The target, an ABM domain-containing protein, had this sequence: MKNVIVAQISVKKEFNTEFLDFAEIMVTKSNNEDGCITYRLNKDVYNDNEYLFYEEYINKEAIDFHNTSSHFIDFINKISPMLLKEPIINIY

The starting binder, a nanobody, had this one: EVQLVESGGGLVQPGRSLTLSCAASGFISSDDVMGWYRQAPGKQRELVAAIVGRVTRYADSVKGRFTISRDNAKNSIYLQMNSLRPEDTALYYCAALLRRLLLIYWGQGTQVTVSS

Computed backbone of the complex, before any changes:
Amino acid sequence: MKNVIVAQISVKKEFNTEFLDFAEIMVTKSNNEDGCITYRLNKDVYNDNEYLFYEEYINKEAIDFHNTSSHFIDFINKISPMLLKEPIINIY
Amino acid sequence: EVQLVESGGGLVQPGRSLTLSCAASGFISSDDVMGWYRQAPGKQRELVAAIVGRVTRYADSVKGRFTISRDNAKNSIYLQMNSLRPEDTALYYCAALLRRLLLIYWGQGTQVTVSS
């Protein structure tokens, strides 16, 4: 059963700092979800505007809980204009 | 491209009920989130209710009074609003969150006014 999400996100360089401020909140609140096993943000060591979210959940319902959360929806609203290109999101 | 059309708003007295409807056109997966937000004059838009699968979420101010439901076959969601209060007066927006695109689509809103 697929419970892992890998999201690759490219950020416009002028928004790097602002993006990371919002992402810190997102990581903190997501890790406080009962069904979230791991929620991590990694930065590409060679491209400082390229990011990867690694998200692992106990089941599909936990993913649905995350996707309906205010911190997730707020994050999407805030970062939408900061994206350089369409995200690449895979579910494993 | 997704379009969302709300209906069912109106003027009602405190304590009465309304049902809001939102029909989506375009592709929305049953795994995508749909929900209701509201915005009162001079205030920020706030979540009212959201639904995907068996998961529902409500703002604390509406729990026990409002119920969200979803009909995937009709690509629609509904908001049953009971025991309406003047504080519920707002423009109510339908929203769809497409997880794989990190995109939120918004409707134009339907006005709910609760007044004597």
């Amino acid at each position: 059963m697929k419970n892992v999400i890998v999201a690759q996100i490219s950020v416009k360089k002028e928004f790097n700092t602002e993006f990371l401020d919002f992402a810190e909140i997102m990581v903190t609140k997501s890790n406080n979800e009962d069904g979230c096993i791991t929620y991590r943000l990694n930065k590409d060591v060679y491209n400082d505007n390229e990011y990867l979210f690694y998200e692992e959940y106990i089941n599909k319902e936990a993913i649905d809980f995350h996707n309906t959360s205010s911190h997730f929806i707020d994050f999407i609203n805030k970062i939408s204009p900061m994206l350089l290109k369409e995200p690449i999101i895979n579910i494993y | 491209e997704v379009q969302l059309v709300e209906s069912g708003g109106g003027l009602v007295q405190p304590g009465r009920s309304l049902t809001l409807s939102c029909a989506a056109s375009g592709f929305i997966s049953s795994d995508d989130v749909m929900g209701w937000y509201r915005q009162a004059p001079g205030k920020q838009r706030e979540l009212v209710a959201a639904i995907v699968g068996r998961v529902t979420r409500y703002a604390d101010s509406v729990k026990g009074r409002f119920t969200i439901s979803r009909d995937n076959a009709k690509n629609s969601i509904y908001l049953q609003m009971n025991s309406l209060r003047p504080e519920d007066t707002a423009l109510y927006y339908c929203a769809a969150l497409l997880r794989r695109l990190l995109l939120i689509y918004w409707g134009q809103g339907t006005q709910v006014t609760v007044s004597s």

The site centred on the target's helical stretch from E61 to N77, with nearby strand residues I5, E55, I89 and I91 and loop residues E86 and P87. The binder's CDR1 and CDR2 loops covered the more polar part, around target D64, N67 and T68, while CDR3 met a hydrophobic patch around target F72, I73, I76 and I89.

All structures and binding effects here were computed, not measured. Residues are numbered sequentially along each chain, not by an antibody scheme. Substitutions were all in the binder, and each design was built on and compared with the working design, the best so far.

The R57N and R100G design was set against the starting nanobody, and its predicted binding was about the same. N57 kept a hydrogen bond to the backbone of target T68 but lost F65, and G100 gave up arginine's packing against target I91. New contacts, including a hydrogen bond from binder Y37 to target D74, may have compensated. Neither substitution was kept.

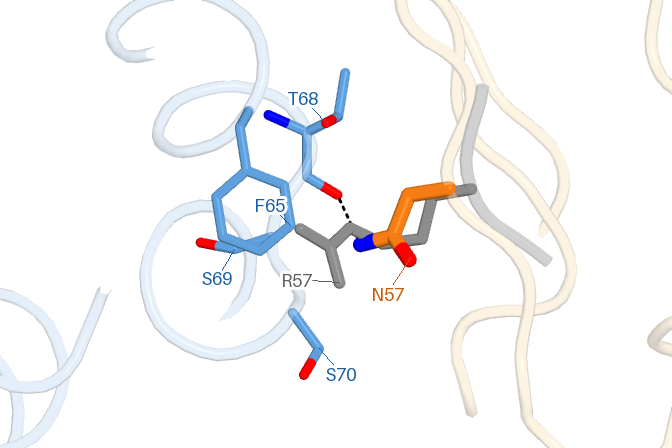
R57N beside target F65, T68, S69 and S70, with the old side chain gray, the new one orange and target residues blue. Only one of the repeated predictions is pictured each time, with dashes for its possible hydrogen bonds; some don't hold up in repeat predictions, and the text doesn't count them.

For predicted binding, A50Y with R57W was very harmful. Binder A50 had rested against target T68, and R57 had hydrogen-bonded to target F65 and T68. The variant could not be placed reliably on the target, so crowding by the two large rings was only a plausible explanation.

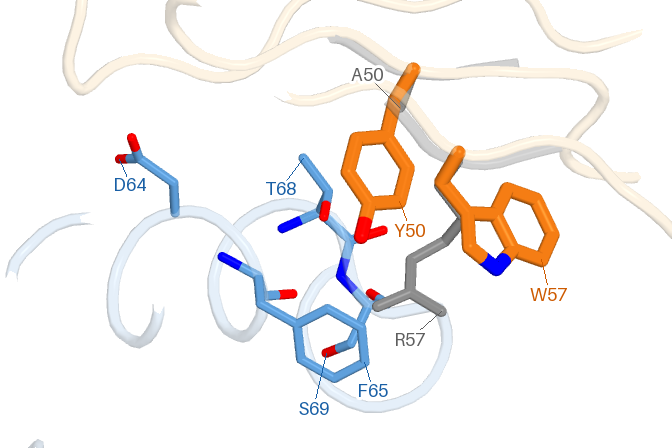
R57W and A50Y, laid onto the earlier design's pose, near target D64, F65, T68 and S69.

Under V52R and L102F, the modelled interaction was disfavoured. R52 added a salt bridge to target D64, and F102 extended leucine's hydrophobic contacts to target I9, F75 and I79. However, binder D31 lost its salt bridge to target K60, and binder V33 came away from target N67 and T68. The larger side chains may have gained their contacts at CDR1's expense.

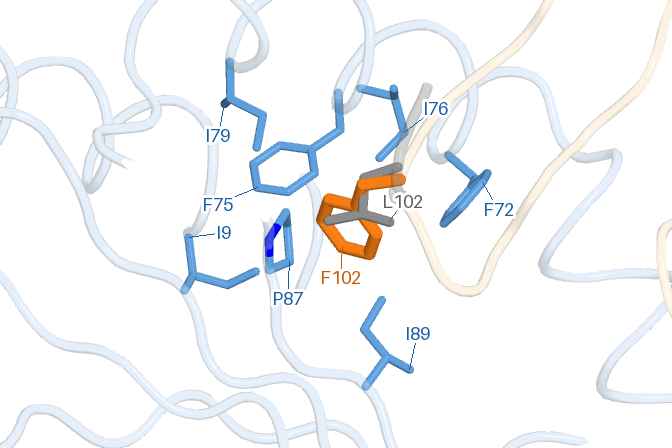
L102F among target I9, F72, F75, I76, I79, P87 and I89.

With L101W and I104Y, predicted binding went down sharply. W101 only grazed target E86, where leucine had packed, while Y104 kept target I76 and added N77. Binder L97 lost target I73, and binder R57 lost a hydrogen bond to target T68, suggesting that the added bulk disturbed the wider fit.

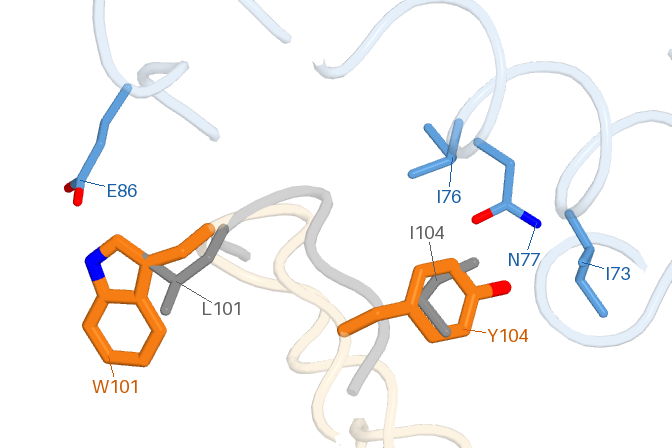
I104Y and L101W with target I73, I76, N77 and E86.

In computed binding, the A50D and L101F design was severely impaired. The original residues had contacted target T68 and E86, respectively, but the variant had no dependable bound arrangement. Burying a charge beside target T68 could have been costly, although there were no contacts to confirm this.

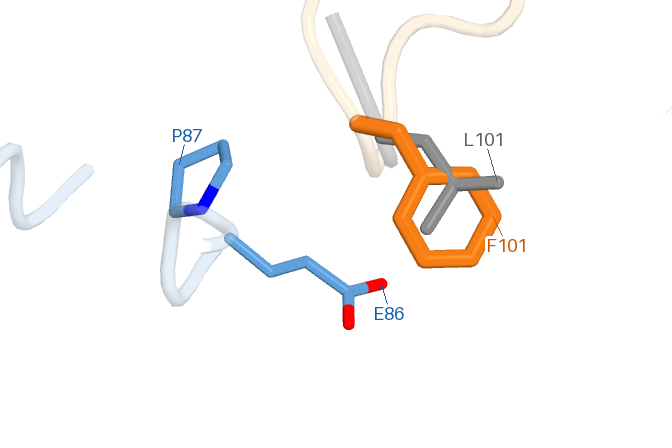
L101F near target E86 and P87.

The L97N and L101I design was compared with the working design, and its predicted binding was inferior. I101 still lay against target E86, but N97 scarcely reached target F72 and I73, which leucine had covered. A short polar amide probably suited that hydrophobic surface poorly.

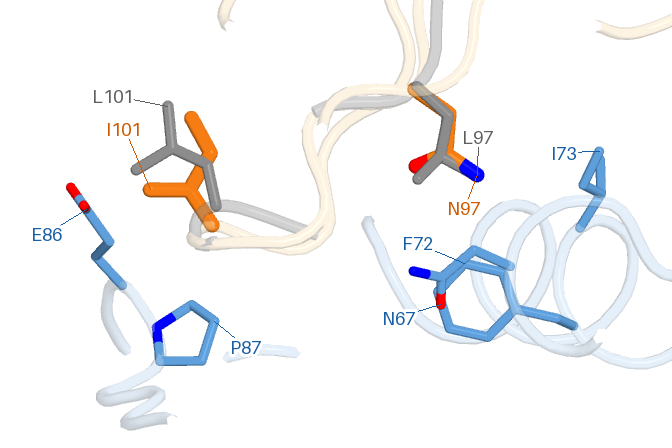
L97N and L101I with target N67, F72, I73, E86 and P87.

For modelled binding, V55Y with R57Q was beneficial. Y55 kept valine's contacts with target E61 and D64 and added F65. Q57 preserved arginine's hydrogen bonds to target T68 and the backbone of F65, so a neutral amide appeared sufficient there. Binder L47 also met target S70, though the salt bridge from binder D31 disappeared. Both substitutions entered the working design, their separate contributions unknown.

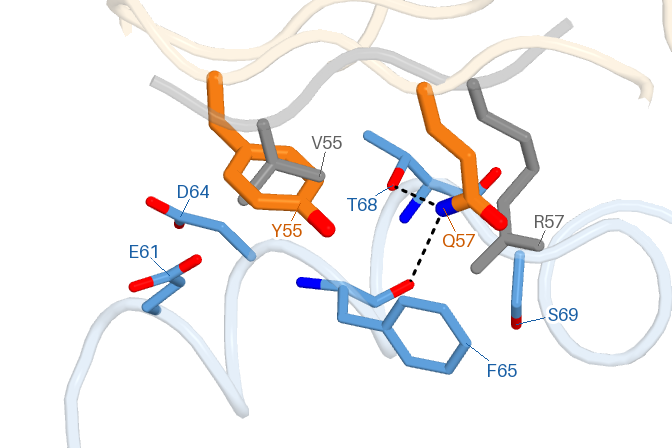
R57Q and V55Y beside target E61, D64, F65, T68 and S69.

Under V33T and V52F, the interaction was predicted to be disfavoured. T33 exchanged packing against target N67 for a hydrogen bond to its backbone, and F52 kept target D64 but traded T68 for N67. The new bond may not have repaid the loss of the valines' close fit.

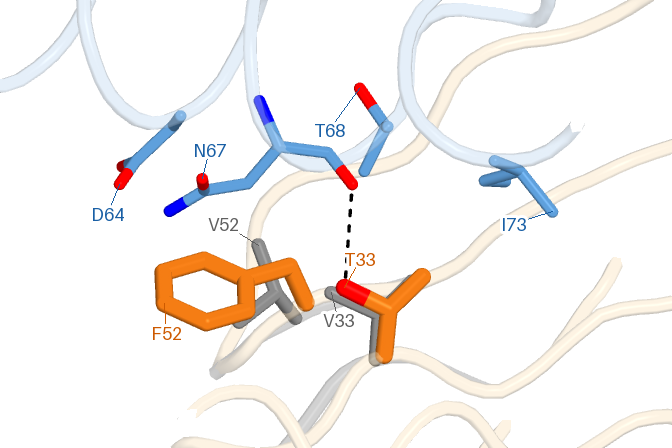
V52F and V33T near target D64, N67, T68 and I73.

With V52S and R99Q, computed binding went down. Serine largely lost valine's packing against target D64 and T68, and binder Q57 lost its bond to the backbone of target F65. Q99 contacted target F72, whereas R99 had only skimmed target N67 and I89 in the working design. A looser CDR2 was one possible cause.

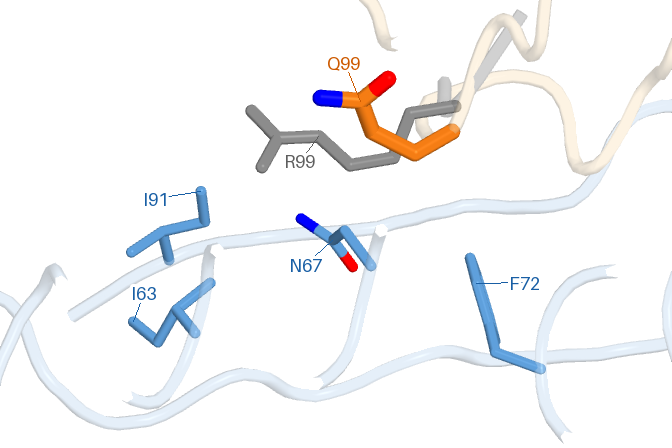
R99Q with target I63, N67, F72 and I91.

In predicted binding, the G53H and I104L design was improved. Glycine had made no lasting contact, whereas H53 lay against target D64 and hydrogen-bonded to it, a natural pairing of donor and carboxylate. L104 kept target N77 and added the hydrophobic I73. Binder R100 also gained a bond to the backbone of target I89. Both substitutions were carried forward.

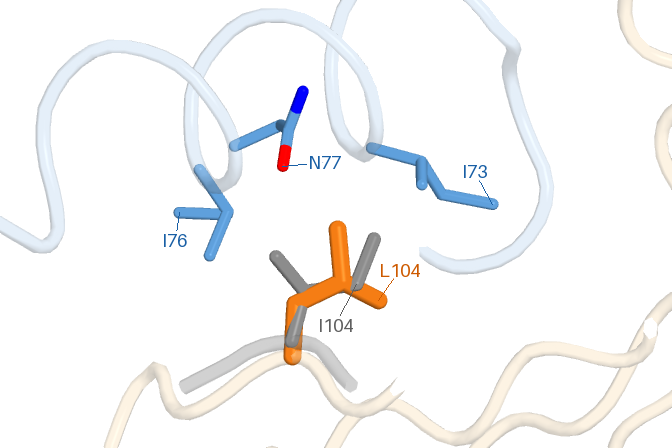
I104L beside target I73, I76 and N77.

The Y55V and R100M design was set against this new working design, and its modelled binding was superior. Restoring valine left position 55 touching only target D64. M100 replaced arginine's backbone hydrogen bond with packing against target I89 and I91, strand residues well matched to a flexible nonpolar chain. That packing may have outweighed the losses, which included binder L97's contacts with target I73 and I76. The working design took both substitutions.

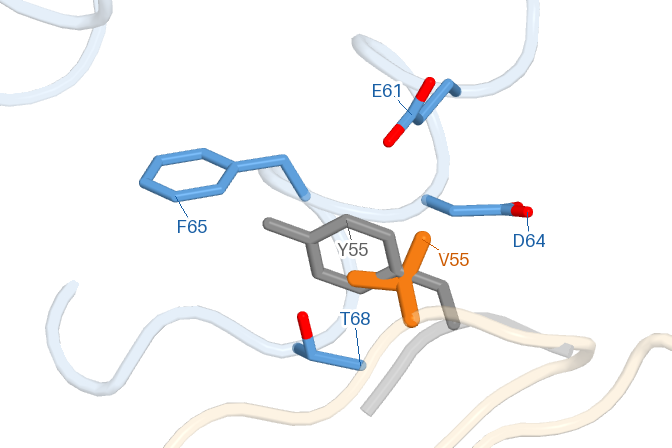
Y55V near target E61, D64, F65 and T68.

For predicted binding, the paired reversions Q57R and L104I were harmful. Arginine retained the bond to the backbone of target F65 but lacked glutamine's bond to T68. I104 lost target I73, and binder M100 lost target I91. Although binder L97 regained some packing, the result supported keeping Q57 and L104 as a pair.

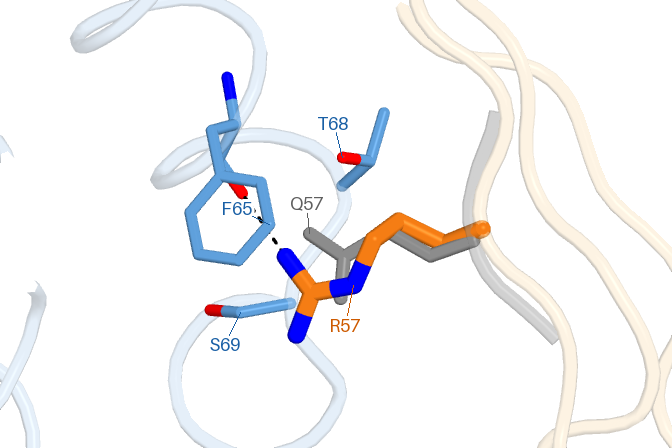
Q57R beside target F65, T68 and S69.

Under V52N and V55H, the computed interaction was disfavoured. N52 hydrogen-bonded to target D64 but left T68, while H55 added target F65. Binder R54 formed a salt bridge with target D64 as binder H53 lost hold of it, suggesting that polar groups were competing for one carboxylate.

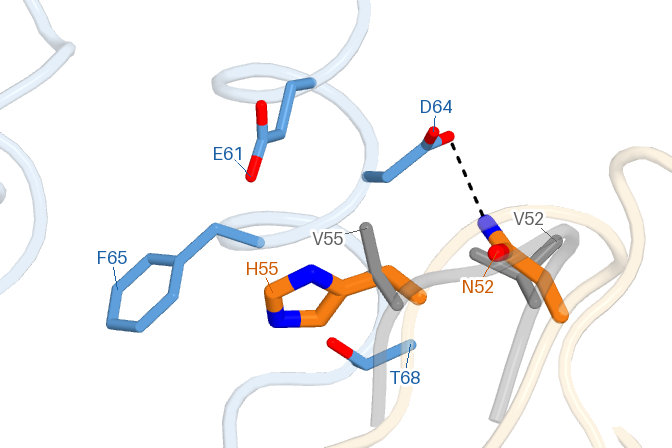
V55H and V52N with target E61, D64, F65 and T68.

With M100L and L104R, predicted binding fell steeply. L100 kept target I89 but, unlike methionine, missed I91. R104 hydrogen-bonded to target N77 in place of leucine's packing on I73 and N77, and binder W106 lost its own bond to that asparagine. Both positions thus shed hydrophobic contact, which probably contributed.

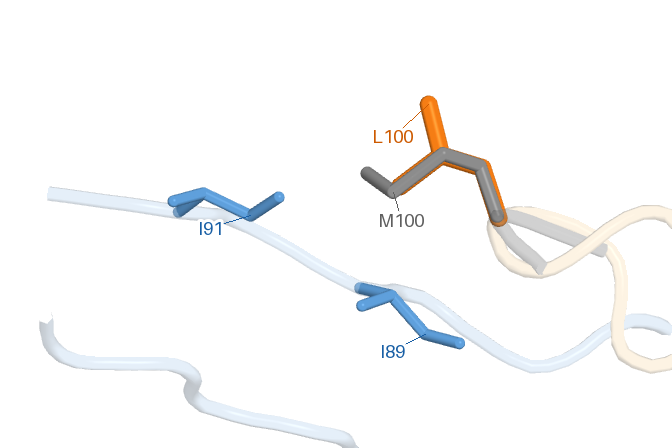
M100L beside target I89 and I91.

In modelled binding, the A50N and Q57F design was impaired. N50 added a bond to the backbone of target T68, but the F57 ring, lying against target T68 and S70, could not replace glutamine's hydrogen bonds. Framework bonds from binder Y37 to target D74 and binder W106 to target N77 also disappeared.

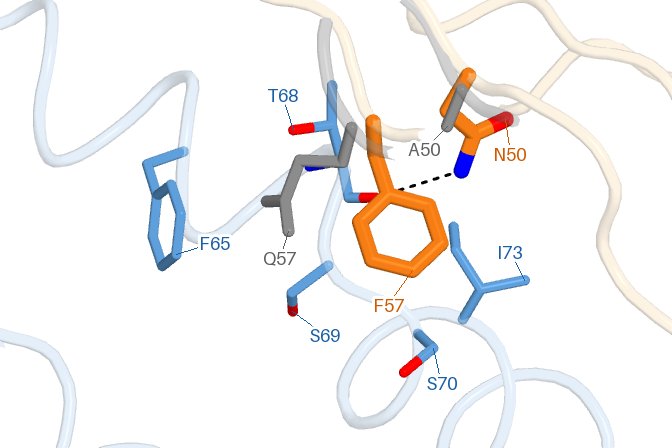
Q57F and A50N near target F65, T68, S69, S70 and I73.

The Q57I and L101N design was weighed against the working design, and its predicted binding was far inferior. I57 still touched target F65 and T68 but made none of glutamine's hydrogen bonds, while N101 stayed against target E86. Binder R99 lost target F72 and binder M100 lost target I89, so the cost may have been spread across both loops.

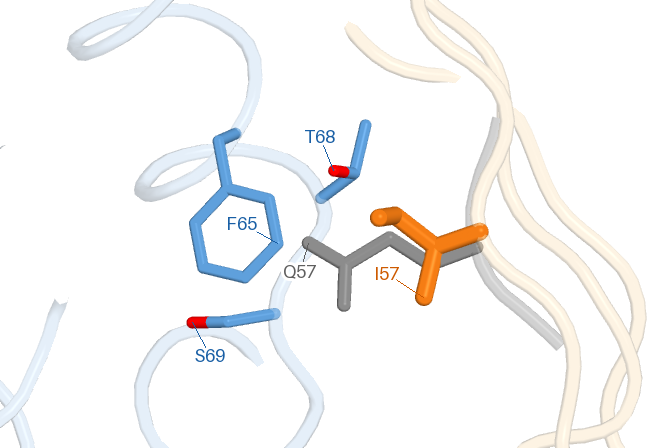
Q57I with target F65, T68 and S69.

For computed binding, V33L with H53A was detrimental. L33 kept target T68 and traded N67 for I73, while alanine removed histidine's bond to target D64 and most of its contact. Binder D31 recovered its salt bridge to target K60 but also approached target D64, where the like charges may have repelled.

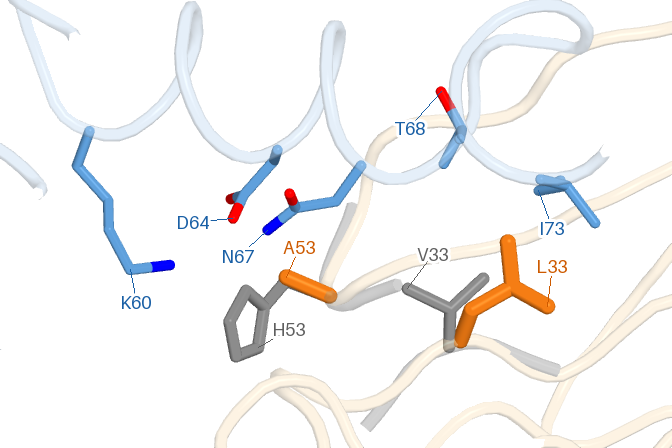
V33L and H53A near target K60, D64, N67, T68 and I73.

Under A50Q and V55Y, the predicted interaction was strongly disfavoured. Q50 gained a bond to the backbone of target T68, and Y55 added target F65 and T68. Yet binder Y37 lost target I73 and D74, and binder L47 lost target S70. Since Y55 had featured in an earlier improvement, bulk at position 50 was the likelier problem, though it was not tested alone.

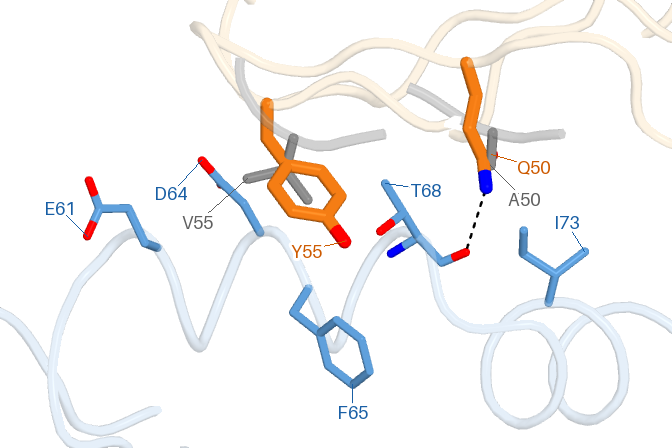
V55Y and A50Q with target E61, D64, F65, T68 and I73.

With V33F and V55K, modelled binding dropped sharply. F33 kept target T68 but lost N67, and K55 exchanged packing on target D64 for a salt bridge to E61. Binder Y37, L47 and V52 lost contacts with target D74, S70 and T68, respectively, suggesting a shift that the new charge pair could not offset.

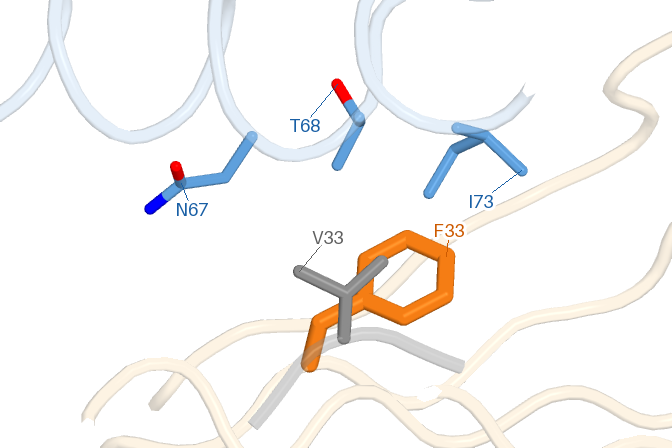
V33F beside target N67, T68 and I73.

The best design overall carried G53H, R57Q, R100M and I104L, with position 55 back at valine. It had a confidently modelled interface and was predicted to bind far better than the start. Its sequence was: EVQLVESGGGLVQPGRSLTLSCAASGFISSDDVMGWYRQAPGKQRELVAAIVHRVTQYADSVKGRFTISRDNAKNSIYLQMNSLRPEDTALYYCAALLRMLLLLYWGQGTQVTVSS

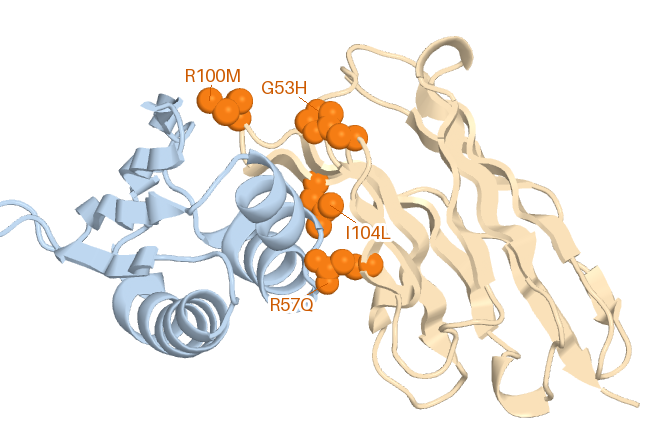
The whole final complex, with the target pale blue, the binder pale orange and side chains that differ from the start as orange spheres.

On the target's polar helical surface, the predictions favoured compact side chains accompanied by well-placed hydrogen bonds. Binder V33, A50 and V52 fitted around target T68, with binder V55 against target D64. Binder H53 bonded to target D64, and the amide of binder Q57 to target F65 and T68. Framework residues Y37, L47 and W106 extended the interface to target D74, S70 and N77.

In CDR3, they favoured mostly aliphatic side chains: L97 on target F72, M100 on target I89 and I91, L101 on target E86, L102 on target I76, P87 and I89, and L104 on target I73 and N77. Binder R99 supplied a salt bridge to target E55.

The predictions argued against enlarging binder A50, replacing V33 or V52, removing hydrogen bonding at positions 53 or 57, and putting aromatic or polar residues in place of the CDR3 leucines. Because substitutions came in pairs, each of these preferences remained an inference. An added salt bridge or hydrogen bond repeatedly failed to improve predicted binding when existing packing was lost with it.